The target is a histidine kinase from an unclassified *Mesorhizobium*, and the binder is a nanobody, with each chain numbered sequentially from its first residue.

Target sequence: MFNLWERTAADALMLADTIRDLASMPIESEDDAESIGRALQNAAAAVSAKGATLIRLIDHPAMKRSVVPFGRRGVGEIS

Starting nanobody sequence: DVQLQASGGGSVQAGGSLRLSCVASQNLSDNALMGWYRQVPGSQRERVALIIRSKTNYAGSVEGRFTISRDNAKNSIYLQMNNLKPEDSAVYYCRAFDGGVYWGQGTQVTVSS

Here is the predicted structure of the unmutated complex.
Amino acid sequence: MFNLWERTAADALMLADTIRDLASMPIESEDDAESIGRALQNAAAAVSAKGATLIRLIDHPAMKRSVVPFGRRGVGEIS
Amino acid sequence: DVQLQASGGGSVQAGGSLRLSCVASQNLSDNALMGWYRQVPGSQRERVALIIRSKTNYAGSVEGRFTISRDNAKNSIYLQMNNLKPEDSAVYYCRAFDGGVYWGQGTQVTVSS
């Protein structure tokens, strides 16, 4: 069963794949630079959010006990 | 949450054509990265084609034969597959990134010699 840390790390891996795909796109115009650049900014923000989630989970009661399903509303969402 | 619906797979003889469609359940941004991937059982999923706005990128094995396109009004991307070969047989998946990563269910493409 995935714990919250493992799920957050898996999401970060999927974002890394996205960044690799974006970096593979050739940039041959200002429109390419704008679209790929904005998509890279969005991916970086999503990765940062996953890092913040990992840090917040350090003291989260769900990571210390499995019986109380409390913290999903207070942690980052997977998207 | 975005849901992606892929369709258009089927069976065709080598040299034939198919067109895959992928419809998103809601509007995606102009800067969404979208694409098609394929997987043969027992192998890793491989990238086939990518699109962001009008910019495209293709795997070398399909370049010149496949064309990805996007219709923003229909929240859809397409993969036109021409001159199909038996090695193109796979389950094809669409994927989108727009703040989150979303996958469609697969659609089977089978090319017989």

Everything said here about structure and binding comes from a computational model; the effects are plausible, but none has been confirmed by measurement.

The first variant carries the mutation G100A, in CDR3 of the starting nanobody. G100A likely favors complex formation, a plain gain in the prediction. The contacts do not explain it well. Neither the glycine nor the alanine that replaces it has a steady contact with the target, and the one recorded difference lies elsewhere, in CDR1, where the binder's N31 now also packs against the target's S35. Alanine adds only a methyl group and leaves the backbone less flexible than glycine does, which may help the loop hold its shape, but that is an inference. G100A is carried forward as the best design so far.

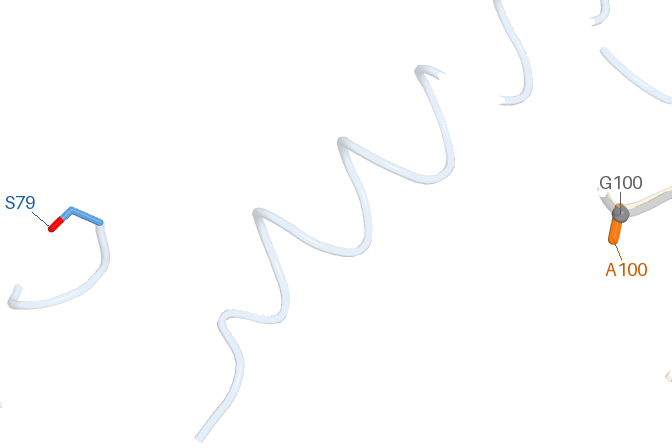
Close-up of G100A, with the old side chain in gray, the new one in orange and the target's S79 in blue. In every panel, a dashed line is a polar contact in that particular model; the text goes by what most predictions agree on, which may be fewer bonds.

The next variant combines L50G in CDR2 with F97N in CDR3. Where both mutations are made, this binder's affinity is predicted to slip a long way. In the best design so far, L50 packs on the target's D21 and M25, while F97 lies against L15, T18, N42 and A43. In the variant, the model places neither new residue with confidence. Glycine has no side chain to offer, and asparagine is polar where phenylalanine is greasy, so a loss of apolar contact probably contributes. Because the two mutations arrive together, their shares of the damage cannot be separated. The best design so far is unchanged.

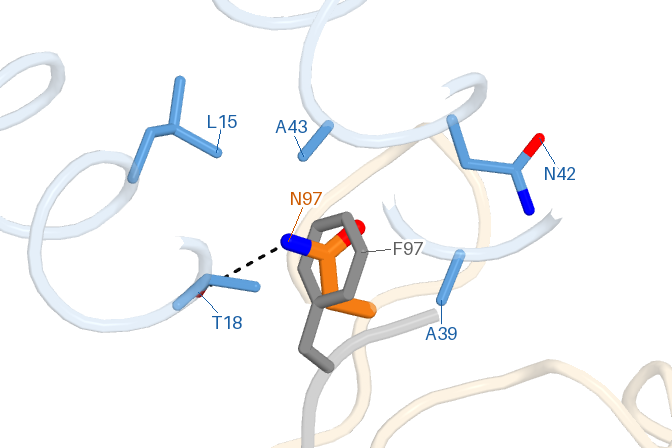
Close-up of F97N, with the target's L15, T18, A39, N42 and A43.

K55R, in CDR2, exchanges one positively charged side chain for another. In the K55R variant, the binder's hold on the target is predicted to be stronger, by a plain margin. K55 already forms salt bridges with the target's E28 and D32 and packs on M25, P26 and D32. R55 keeps all of these contacts and adds packing against E28, and the nearby N57 gains a further hydrogen bond to S24. Arginine's larger charged group probably suits this acidic patch better than lysine's single amine. K55R joins G100A in the best design so far.

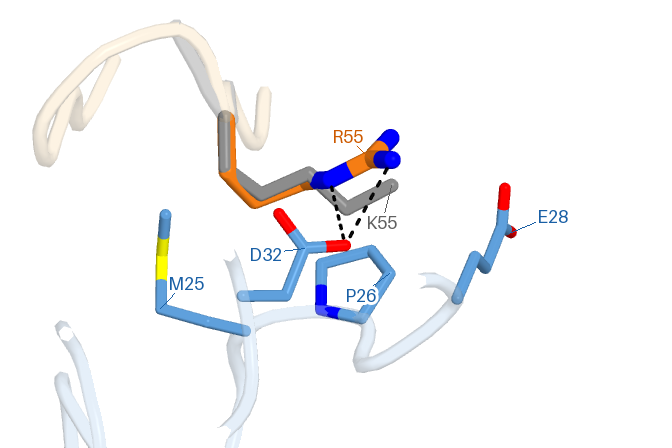
Close-up of K55R, with the target's M25, P26, E28 and D32.

D30Y replaces an acidic residue of CDR1 with a large aromatic one. D30Y likely leaves complex formation unaffected. D30 has no steady contact with the target, and Y30 finds none either, so a considerable change in size and charge passes almost unnoticed. The simplest inference is that this side chain lies outside the working interface. The mutation is not carried forward.

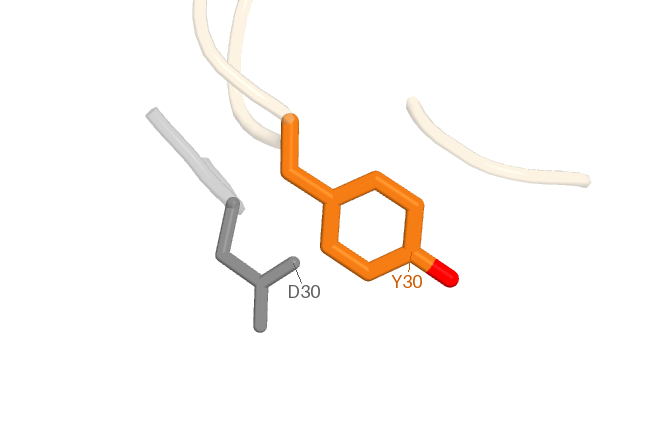
Close-up of D30Y, where no target residue is close enough to be drawn.

N57L, in CDR2, trades a polar side chain for an apolar one. Where N57L is made, this binder's affinity is preserved, according to the prediction. N57 makes hydrogen bonds to S24, one of them to its backbone, and packs on M25 and P26. L57 gives up the hydrogen bonds and the contact with P26, but packs on S24 and M25. Apolar contact with M25 may offset the lost polar bonds, since the segment around S24 offers both kinds of surface. The best design so far keeps N57.

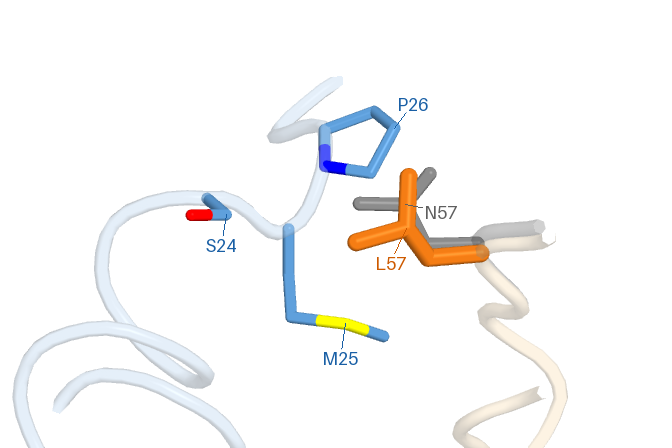
Close-up of N57L, with the target's S24, M25 and P26.

L33W enlarges an apolar residue of CDR1. In the L33W variant, the binder's hold on the target is predicted to be much weaker. L33 packs on the target's L22. The model gives no reliable placement for W33, so its contacts cannot be read. Tryptophan is apolar enough for such a neighbor but much bulkier than leucine, and a problem of fit is a reasonable inference. L33 stays in the best design so far.

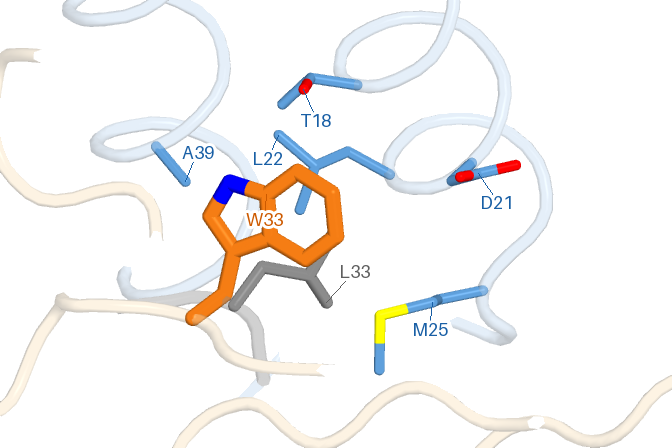
Close-up of L33W, with the target's T18, D21, L22, M25 and A39.

D30Y returns in the next variant, now paired with I52V in CDR2. The pair likely disfavors complex formation, and strongly. Y30 again makes no steady contact. I52 packs on the target's S35 and I36, whereas V52 packs on M25 and S35 and loses I36; N57 also drops one of its hydrogen bonds to S24. Since D30Y alone is predicted to be nearly neutral, the large fall depends on I52V, at least when Y30 is present. Valine is one carbon shorter than isoleucine, which may be why I36 is no longer reached. Neither mutation is carried forward.

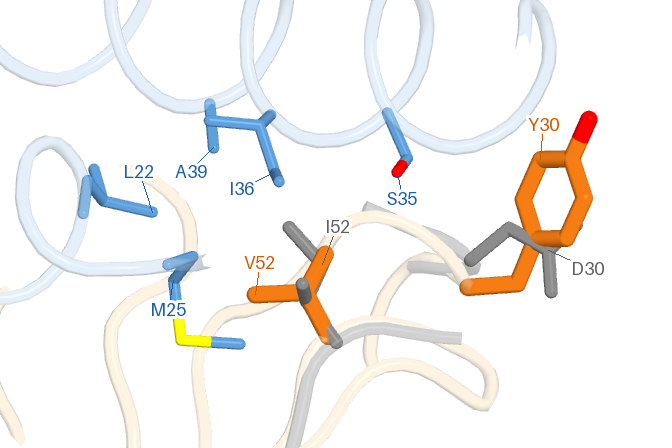
Close-up of I52V and D30Y, with the target's L22, M25, S35, I36 and A39.

L33P puts proline at the CDR1 position already tested with tryptophan. Where L33P is made, this binder's affinity is predicted to slip, plainly though less severely than with tryptophan. P33 still packs on L22 and even adds A39, yet N31, two residues earlier, loses its packing on the target's R38. Proline restricts the backbone, so the mutation may disturb the loop around it more than the local contact. The best design so far retains L33.

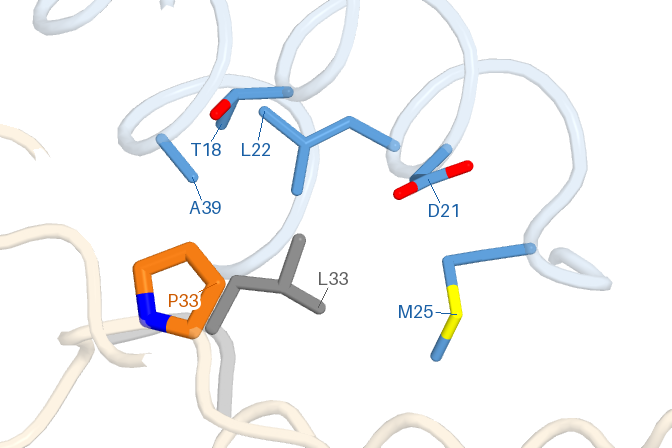
Close-up of L33P, with the target's T18, D21, L22, M25 and A39.

R95S removes a long, positively charged side chain from CDR3. In the R95S variant, the binder's hold on the target is predicted to be far weaker. R95 forms a salt bridge with the target's D21 and hydrogen bonds to T18 and to the backbone of M14. The model cannot settle S95 in a trustworthy position. Serine is short and carries no charge, so it cannot replace the salt bridge, which probably accounts for part of the loss. R95 remains.

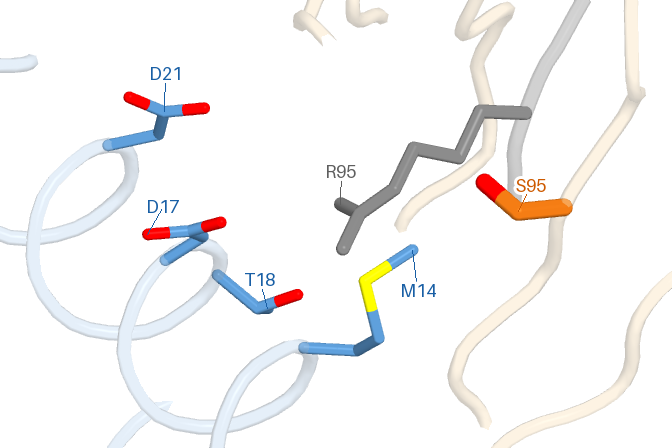
Close-up of R95S, with the target's M14, D17, T18 and D21.

N31P, in CDR1, replaces a polar side chain with a rigid, largely apolar one. N31P likely leaves complex formation unaffected. N31 packs on the target's R38, and P31 packs on S35, R38 and A39. Against this wider contact, R95 in CDR3 loses its salt bridge with D21. The gain and the loss may roughly cancel. The mutation is not adopted.

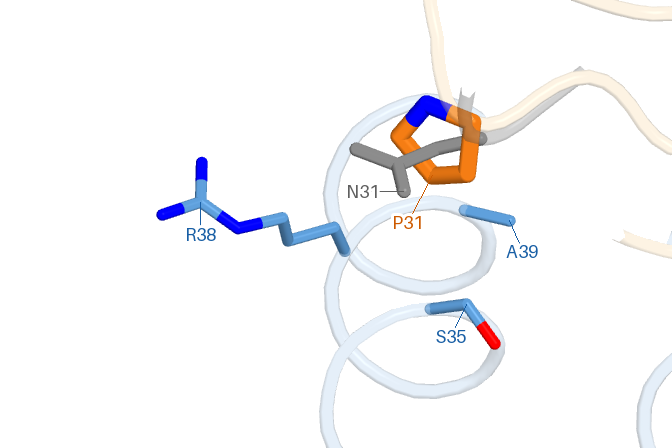
Close-up of N31P, with the target's S35, R38 and A39.

The following variant joins N31Q in CDR1 with N57V in CDR2. Where both are made, this binder's affinity is predicted to slip badly. Q31 packs on S35 as well as R38, so its own contacts look no poorer. V57, however, keeps only M25, losing the hydrogen bonds to S24 and the packing on P26. Nearby, I52 gains contact with M25 while L50 loses it, and R55 no longer packs on E28. Valine cannot replace asparagine's side-chain hydrogen bonds, but the earlier leucine could not either and was tolerated, so that loss alone is a poor explanation. The pair leaves the cause unresolved, and the best design so far stands.

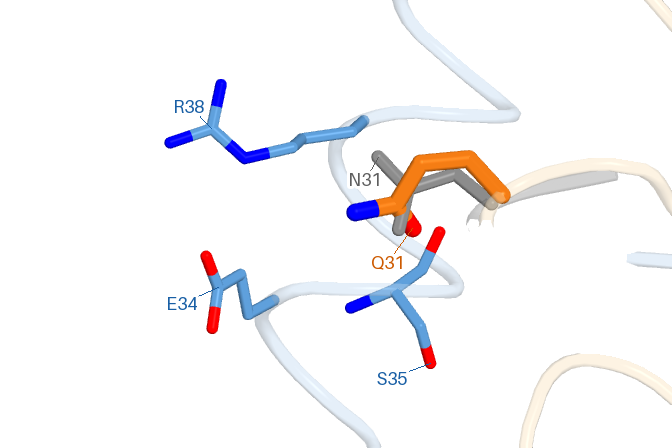
Close-up of N31Q, with the target's E34, S35 and R38.

R95H and F97L change two CDR3 residues together. In this variant, the binder's hold on the target is predicted to be much weaker. The starting contacts are the polar set made by R95 with M14, T18 and D21, and the packing of F97 on L15, T18, N42 and A43. Neither H95 nor L97 receives a dependable position. Histidine is shorter than arginine and often uncharged, while leucine lacks an aromatic ring; either change could matter, and the pair does not say which does. Both original residues are kept.

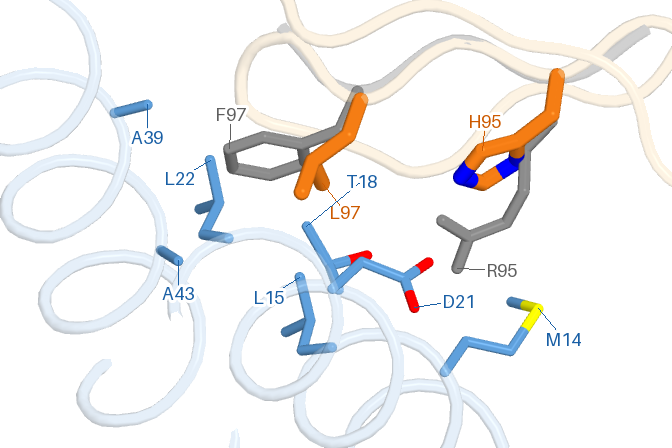
Close-up of F97L and R95H, with the variant laid onto the earlier design's pose and the target's M14, L15, T18, D21, L22, A39 and A43.

L33F in CDR1 is combined with R95K in CDR3. The pair likely favors complex formation, with a plain gain. F33 packs on the target's T18, D21, L22 and M25, where L33 touches only L22. K95 keeps the hydrogen bond to T18 but loses the salt bridge with D21 and the bond to the backbone of M14. N31 also exchanges its packing on R38 for a hydrogen bond to the backbone of S35. The broader apolar contact of the phenylalanine may outweigh what the lysine gives up, though neither mutation is tested alone. Both enter the best design so far.

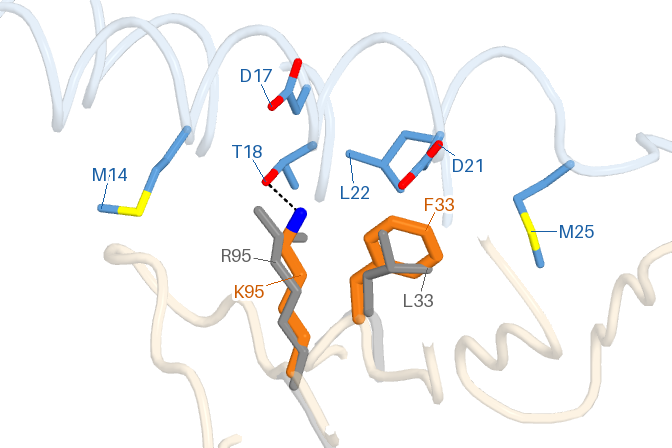
Close-up of L33F and R95K, with the target's M14, D17, T18, D21, L22 and M25.

T56W places a large aromatic residue in CDR2. Where T56W is made, this binder's affinity is expected to be preserved. T56 only grazes M25 and P26, and W56 does no more, despite its size. Elsewhere, R53 loses its salt bridge with E34 and N57 one of its hydrogen bonds to S24. These losses would suggest some harm, so the contacts do not fully explain the neutral result. T56 is retained.

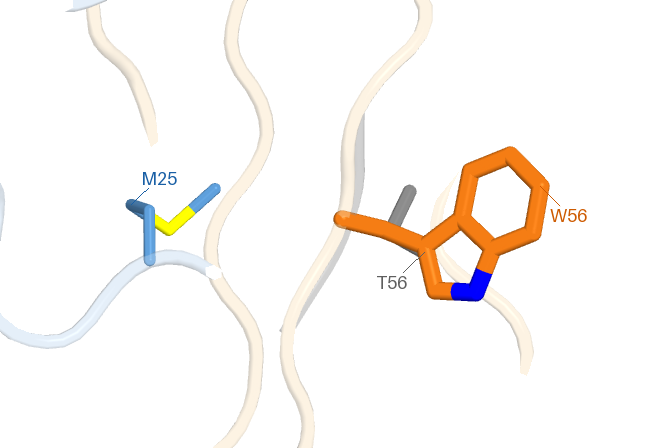
Close-up of T56W, with the target's M25.

I51L in CDR2 is paired with K95Y in CDR3. In this variant, the binder's hold on the target is predicted to be far weaker. I51 makes only marginal contact with M25, and L51 makes none that lasts. Y95 preserves the hydrogen bond to T18. Further away, N31 loses its bond to the backbone of S35, R53 its salt bridge with E34, and R55 its packing on D32. Tyrosine lacks lysine's positive charge, which may count beside an acidic surface, but the pairing prevents a firm assignment. Neither mutation is kept.

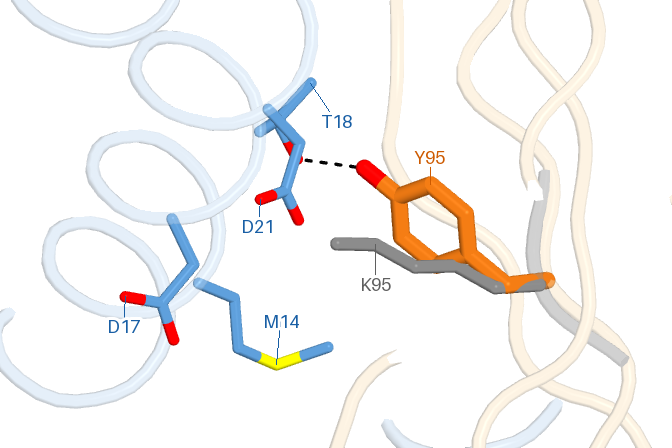
Close-up of K95Y, with the target's M14, D17, T18 and D21.

F97I tests the aromatic position of CDR3 by itself. F97I likely disfavors complex formation, and the predicted loss is large. F97 packs on L15, T18, N42 and A43, whereas the model finds no reliable placement for I97. Isoleucine is apolar too, so greasiness alone does not seem sufficient; the flat aromatic ring is probably what this site needs. F97 stays.

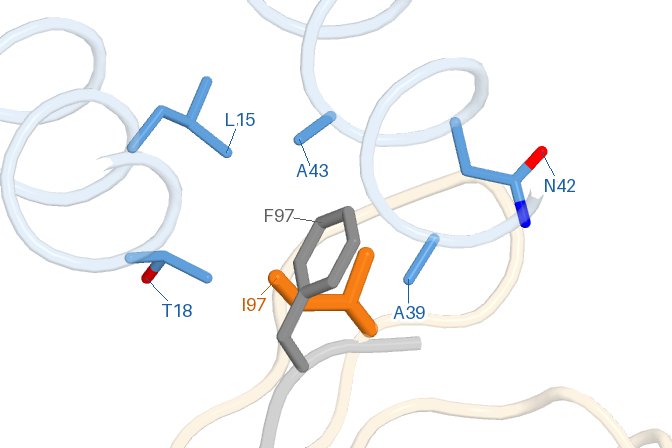
Close-up of F97I, with the target's L15, T18, A39, N42 and A43.

The overall best design therefore carries L33F, K55R, R95K and G100A, and its predicted improvement over the starting nanobody is large.

Final nanobody sequence: DVQLQASGGGSVQAGGSLRLSCVASQNLSDNAFMGWYRQVPGSQRERVALIIRSRTNYAGSVEGRFTISRDNAKNSIYLQMNNLKPEDSAVYYCKAFDGAVYWGQGTQVTVSS

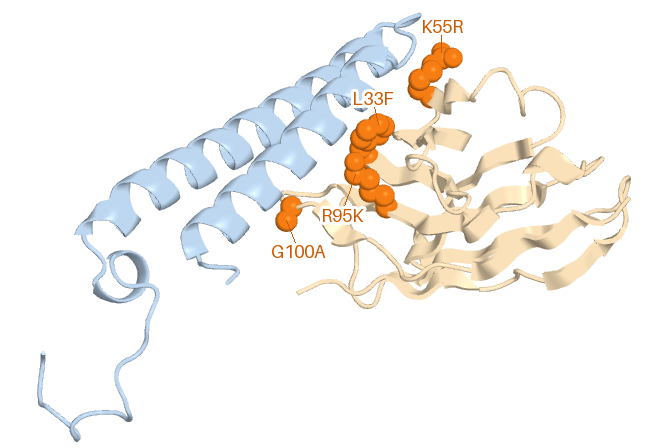
The whole final complex, with the target in pale blue, the binder in pale orange and the side chains that differ from the start shown as orange spheres.

Taken together, the predictions favor a binder that matches two features of this target: small apolar patches and a run of acidic residues. In CDR3, position 97 calls for phenylalanine against L15, T18, N42 and A43. Isoleucine alone is heavily penalized there, and asparagine and leucine appear only in pairs that fail. Position 95 favors a long, basic side chain that can reach T18: arginine serves, lysine is accepted alongside F33, and serine costs a great deal. Histidine and tyrosine also accompany large losses, though always with a second mutation.

In CDR1, position 33 wants an apolar side chain of the right size beside L22. Leucine works and phenylalanine does well in company with K95, whereas tryptophan and proline are best avoided. In CDR2, arginine at position 55 is preferred to lysine opposite E28 and D32, and R53 meets D31 and E34 with the same kind of charge. Isoleucine at position 52 appears worth keeping for its contact with S35 and I36, although valine is tested only beside Y30. Leucine at position 50 packs on D21 and M25, and its replacement by glycine is seen only in a failing pair.

Other positions are more permissive. Position 57 accepts asparagine or leucine, position 31 accepts asparagine or proline, and positions 30 and 56 tolerate large aromatic residues without benefit. The combination of Q31 and V57 is nevertheless one to avoid, which is a reminder that tolerance of one substitution does not extend to every other. Finally, alanine at position 100 is favored without touching the target, so residues behind the interface also deserve attention.